# A nanobody at the surface of a CdiA tRNA nuclease domain

The starting design is a 115-residue nanobody that sets all three CDR loops and some framework against a highly charged face of its target, a tRNA nuclease CdiA C-terminal domain-containing protein. Every structure and binding effect here comes from computation, with nothing measured at the bench.

Target: MAQSKHDVKVKEKANSLKRQGWKVKADVKGYDRPDPIGKYKRIPDIQAEKAGARKIIEVETKDTMKRDKKQHETFRRSAAHRKRTSFEIEEV

Starting nanobody: QVQLVESGGGLVQAGGSLRLSCAASGFTFTGSNRAWYRQAPGKEREWVAAISGGGRTAKYADSVKGRFTISRDNAKNTVYLQMNSLKPEDTAVYYCYVEYFDEYWGQGTQVTVSA

In silico complex, binder last:
Amino acid sequence: MAQSKHDVKVKEKANSLKRQGWKVKADVKGYDRPDPIGKYKRIPDIQAEKAGARKIIEVETKDTMKRDKKQHETFRRSAAHRKRTSFEIEEV
Amino acid sequence: QVQLVESGGGLVQAGGSLRLSCAASGFTFTGSNRAWYRQAPGKEREWVAAISGGGRTAKYADSVKGRFTISRDNAKNTVYLQMNSLKPEDTAVYYCYVEYFDEYWGQGTQVTVSA
Repeated sequence: MAQSKHDVKVKEKANSLKRQGWKVKADVKGYDRPDPIGKYKRIPDIQAEKAGARKIIEVETKDTMKRDKKQHETFRRSAAHRKRTSFEIEEV
Repeated sequence: QVQLVESGGGLVQAGGSLRLSCAASGFTFTGSNRAWYRQAPGKEREWVAAISGGGRTAKYADSVKGRFTISRDNAKNTVYLQMNSLKPEDTAVYYCYVEYFDEYWGQGTQVTVSA
């Protein structure tokens, strides 16, 4: 049962997107796993696609927000270079 | 200070196996992106495998799928690369890569696969 606040939030967000009709990949049980992104092959918490739109979503606690800044920069840059793509941070 | 030390490289016959280790000090791997890269003589460094911060997602370069397995042991603060069915084209220096506030690389461990 080693489920952290991070993992709970990832699953909740993934479930919500799926209910809204998104095709979801997520780093939690019950979902296809996300694809690596960028030069350094970073694996996001959630990837979602719907009708050509794309989302990259990271879940952060206040403790991890600073730790993962480089990762966020990669995902933000990746989203900026692709049409109809957003990068979002979900805070717990 | 953050340090990464790779070990487990060496000379092995084609078809053989090696297990690489990357031990970290100065931080805890939990939640950090972790990967293995390799660089063959005269070639650019290429990605081999990555494991998610939660350890639930592992992804591999096409050239190593089915033969290599990335894993982690958080208690030992160590990431592993199990390399099976080795081929001469796997010959390279293998580097551990970690993101923890900044980007960190190990010094590399040589893997040589002879025919």

Residues are numbered sequentially along each chain, without an antibody numbering scheme. CDR2 lies along the target's loop residues Asp27 to Pro36. CDR1 and CDR3 meet the target's Arg42 and its helical Arg67, while framework tryptophans rest against its Pro36, Tyr40 and Lys41. Each mutant is compared with the template, meaning the best design so far.

## CDR1 and the target's Lys41 to Ile43

Asn33Gln, in CDR1, ranks better than the starting design. Asparagine only rests against the target's Arg42. Glutamine keeps that contact, adds packing on Ile43 and hydrogen-bonds to the backbone of Lys41 and Ile43, probably because an extra methylene brings its amide within reach. This mutant becomes the template.

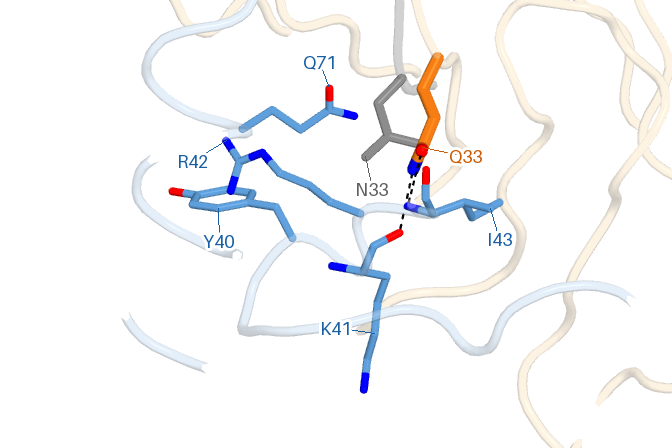
Asn33Gln beside target residues Tyr40 to Ile43, with the old side chain gray, the new one orange and the target's residues blue. Throughout, dashed lines are the polar contacts of just the one model drawn; the text counts only contacts that most of the models share.

## CDR2 along the target's loop

Lys59Tyr is predicted to weaken binding sharply. The binder's lysine lies against the target's Arg33 and Pro36, and in the starting model pairs with Asp35. Tyrosine hydrogen-bonds to the Pro34 backbone and touches Pro34 through Pro36 and Ile43, but leaves Arg33. A flexible, positive side chain seems to suit this acidic spot better, and Lys59 stays.

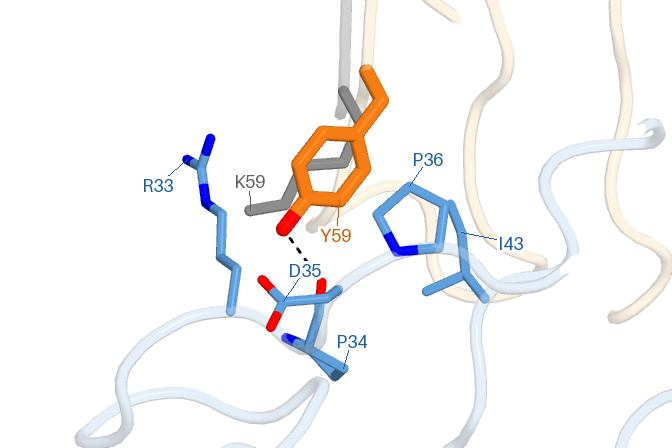
Lys59Tyr with target residues Arg33 to Pro36 and Ile43.

With Arg56Tyr, predicted affinity is higher. The binder gives up a salt bridge to the target's Asp7, but the ring lies along Asp27, Val28, Lys29 and Arg33, and the backbone bond to Arg33 survives. Covering this loop with an uncharged side chain appears to be worth more than the ion pair. Tyr56 joins the template.

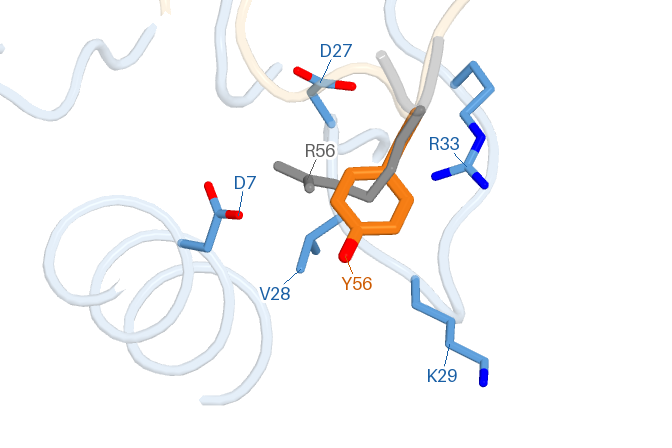
Arg56Tyr with the target's Asp7, Asp27 to Lys29, and Arg33.

## CDR3 near Lys70

Glu103Asp leaves the ranking essentially unchanged. In this template the CDR3 glutamate forms a salt bridge with the target's Lys70, and the shorter aspartate preserves it. Extra contacts from the binder's Glu99 to Asp68, Lys70 and Gln71 bring no evident benefit, and the replacement is set aside.

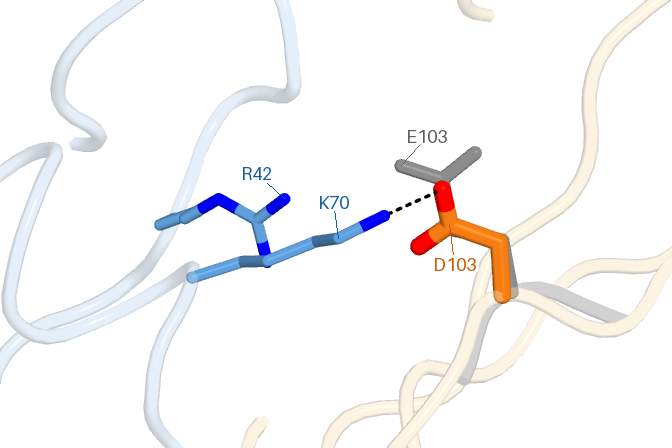
Glu103Asp with the target's Arg42 and Lys70.

## The CDR2 turn at Asp27

Gly54Ser is predicted to strengthen binding. Glycine bonds to the target's Asp27 through its backbone, whereas serine offers a hydroxyl. Nearby, the binder's Tyr56 trades a backbone bond to Asp27 for a hydrogen bond to the target's Tyr31 backbone. The gain could come from the hydroxyl or from a less flexible turn. Ser54 is carried forward.

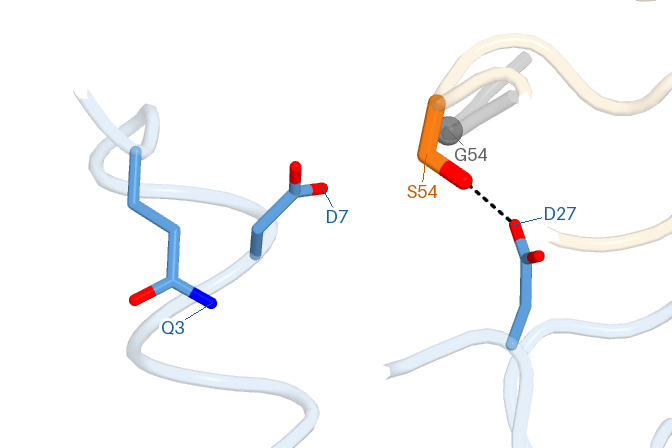
Gly54Ser with the target's Gln3, Asp7 and Asp27.

## CDR3 between Arg42 and the helix

The triple mutant Glu99Thr, Phe101Tyr and Glu103Asp ranks better. Thr99 hydrogen-bonds to the target's Arg42 where glutamate made a salt bridge, and Asp103 now pairs with both Arg42 and Lys70. Tyr101 sits on Lys66 and Arg67 as phenylalanine did, with the same backbone bond to Arg67.

The shifted charge pairing may help, but no single replacement can take the credit, and Glu103Asp alone was neutral. All three enter the template.

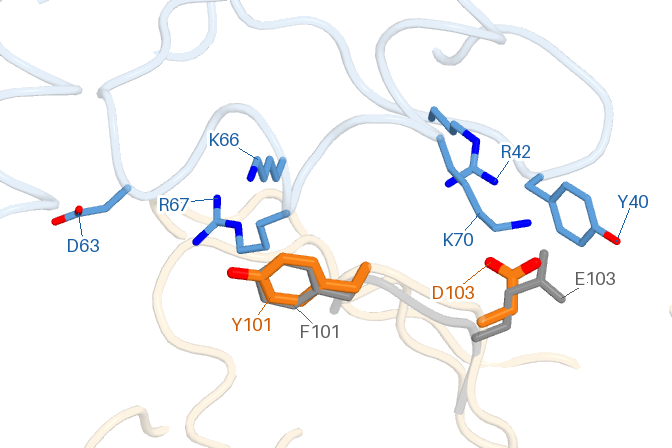
Phe101Tyr and Glu103Asp with the target's Tyr40, Arg42, Lys66, Arg67 and Lys70.

## The rims of CDR2 and CDR1

Ser54Asn makes no appreciable difference to predicted affinity. Serine's bond to the target's Asp27 side chain gives way to bonds with Asp7 and the Asp27 backbone. One polar arrangement seems as good as the other, so serine remains.

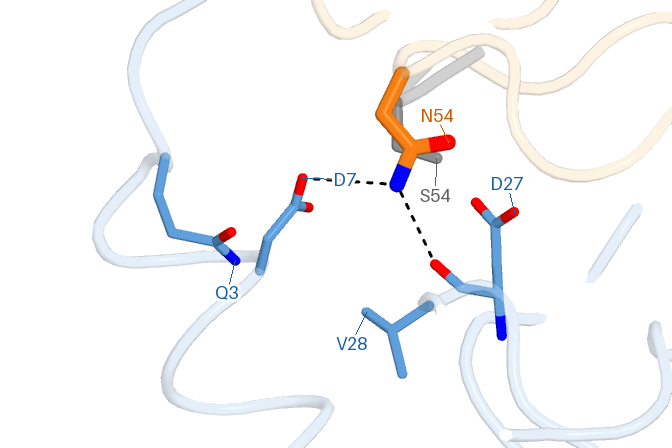
Ser54Asn with the target's Gln3, Asp7, Asp27 and Val28.

Thr30Ser also ranks level with the template. Either CDR1 side chain only grazes the target's Arg67, so the missing methyl probably has little to do. Thr30 is retained.

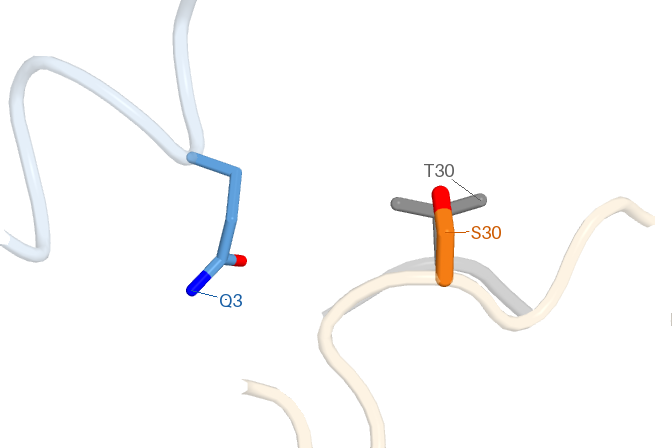
Thr30Ser with the target's Gln3.

Together, Gly31Asp and Tyr56Val leave predicted binding about where it was. Asp31 forms a salt bridge with the target's Arg67 in place of glycine's backbone bond. Val56 still covers Asp27, Val28 and Arg33 but loses Lys29 and the bond to Tyr31. A gain may offset a loss, or both replacements may be neutral. Neither is adopted.

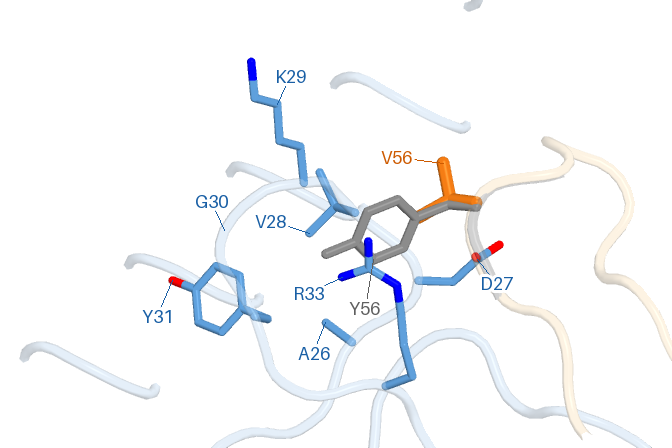
Tyr56Val with target residues Ala26 to Tyr31 and Arg33.

## Along the CDR2 hairpin

Thr57Lys ranks far worse. The binder's threonine holds the target's Asp27 through both backbone and side chain while nestling against Arg33, Pro34 and Ile43. The lysine mutant yields no reliable docked model, so its contacts cannot be read. A long, charged side chain plausibly cannot fit this snug site beside an arginine. Thr57 stays.

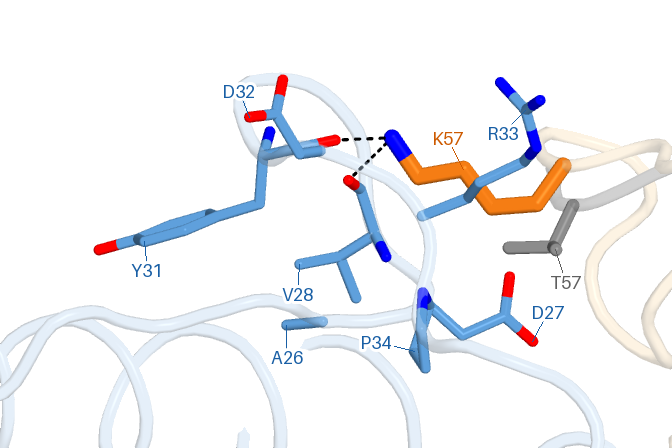
Thr57Lys with the target's Ala26 to Val28 and Tyr31 to Pro34.

Predicted affinity holds steady with Ser54Phe. The hydrogen bond to the target's Asp27 disappears, and the ring reaches Gln3 and His6 instead, while the binder's Tyr56 shifts toward Asp7. Serine's bond is apparently replaceable, since polar and aromatic residues both serve here. The template keeps serine.

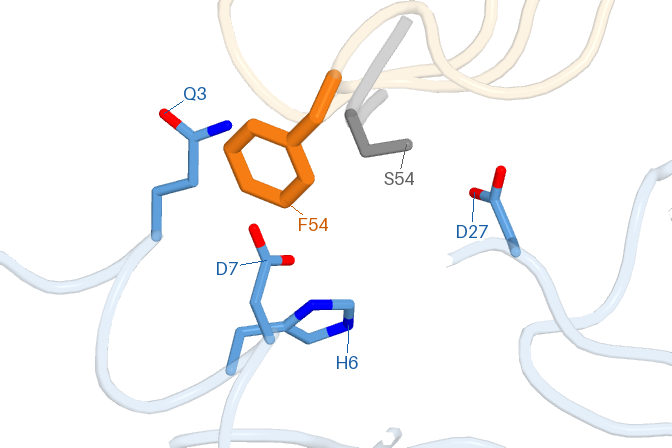
Ser54Phe with the target's Gln3, His6, Asp7 and Asp27.

Ile51Val ranks neither better nor worse. Both binder residues merely brush the target's Ile43, leaving little contact to lose, and Ile51 remains.

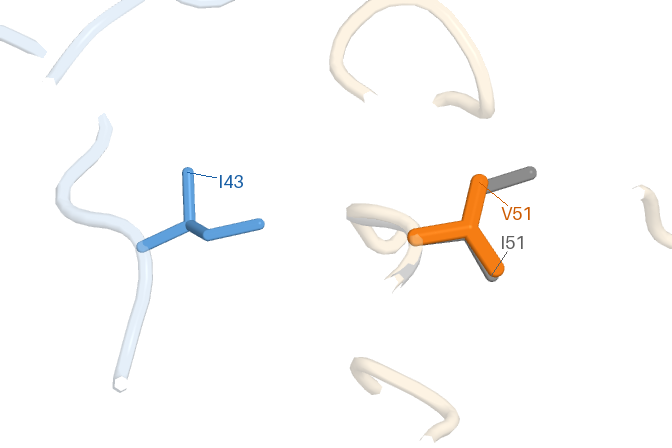
Ile51Val with the target's Ile43.

## CDR1 against Arg67

Combining Ser32Val with Arg34Met is predicted to strengthen binding. Serine hardly reaches the target's Arg67, whereas valine packs against it, presumably using the nonpolar stretch of the arginine. The binder's position 34 has no consistent target contact before or after, though removing a positive charge could help against this basic surface. The two effects cannot be separated, and both replacements go into the template.

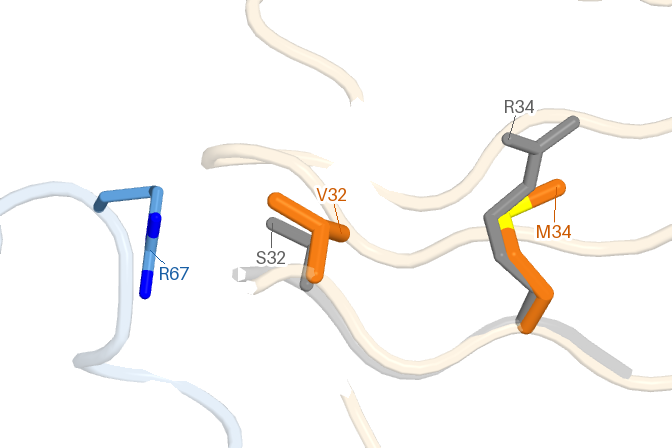
Ser32Val and Arg34Met with the target's Arg67.

## CDR2 between Asp27 and Ile43

Predicted affinity is much lower for Ser52Tyr paired with Tyr97Phe. The binder's Ser52 hydrogen-bonds to the target's Asp27 and touches Ile43. Tyrosine contacts both but bonds to Asp45 instead, while Phe97 preserves the packing on Tyr40. Elsewhere, the binder's Asp103 loses its salt bridge to Lys70. Crowding at position 52 is plausible, although the lost hydroxyl at 97 could also matter. Both replacements are dropped.

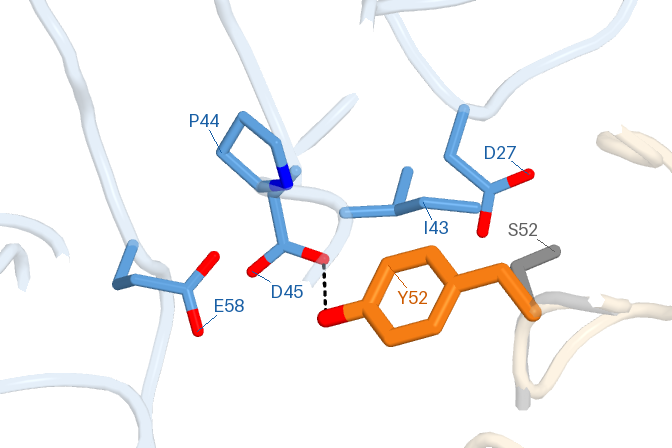
Ser52Tyr with the target's Asp27, Ile43 to Asp45, and Glu58.

Ser52Asn with Thr99Ile ranks far below the template. Asparagine keeps the bond to the target's Asp27, but the binder's Thr57 loses touch with Pro34. Ile99 rests on Arg42 and Lys70 without threonine's hydrogen bond, and Asp103 no longer pairs with Arg42. Extra bulk at 52, lost polarity at 99 or both could be responsible. The template is unchanged.

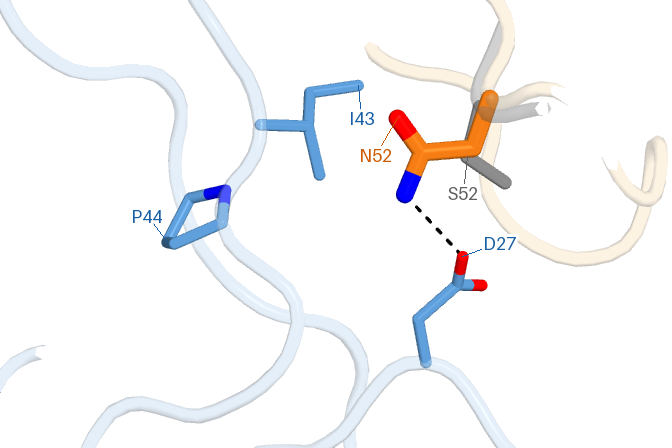
Ser52Asn with the target's Asp27, Ile43 and Pro44.

Ser52Gly on its own is predicted to weaken binding. Glycine makes only glancing contact with the target's Asp27 and Ile43, and the binder's Ser54 loses its bond to Asp27 too. This suggests that the small hydroxyl side chain helps organize the turn, and Ser52 is kept.

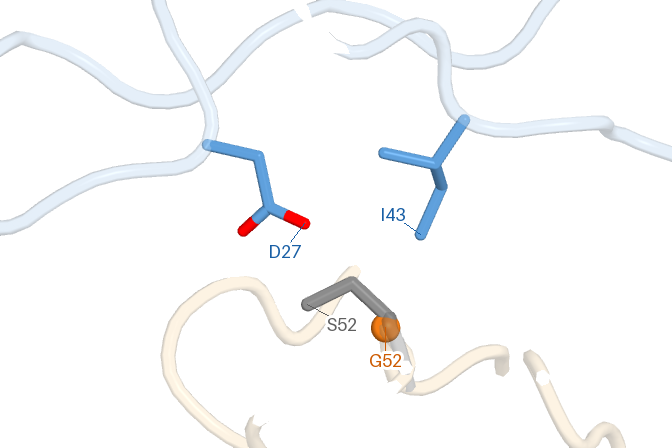
Ser52Gly with the target's Asp27 and Ile43.

## The whole interface

The best design carries Ser32Val, Asn33Gln, Arg34Met, Gly54Ser, Arg56Tyr, Glu99Thr, Phe101Tyr and Glu103Asp. It ranks far better than the start, and its interface is modelled with confidence.

Final nanobody: QVQLVESGGGLVQAGGSLRLSCAASGFTFTGVQMAWYRQAPGKEREWVAAISGSGYTAKYADSVKGRFTISRDNAKNTVYLQMNSLKPEDTAVYYCYVTYYDDYWGQGTQVTVSA

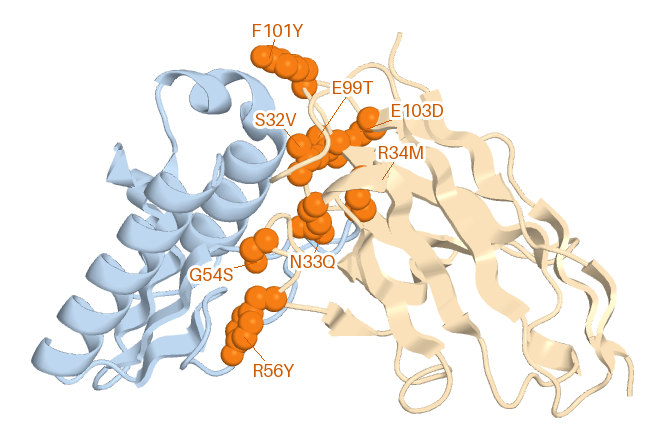
The final complex, with the target pale blue, the binder pale orange and side chains that differ from the start shown as orange spheres.

Around the target's Asp27, the predictions favor small hydroxyl side chains at binder positions 52 and 57. They also favor an uncharged residue such as Tyr56 covering the loop, Lys59 near the target's Asp35, and Gln33 reaching the backbone of its Lys41 and Ile43. Position 54 accepts serine, asparagine or phenylalanine, and small trims at 30 and 51 matter little.

On the target's basic patch, the favored arrangement puts the binder's Val32, Tyr100 and Tyr101 against Arg67, with Thr99, Asp102 and Asp103 meeting Arg42 and Lys70, though their individual contributions are unresolved. The predictions argue against lysine at 57, tyrosine at 59, glycine at 52 and, less certainly, anything larger than serine at 52.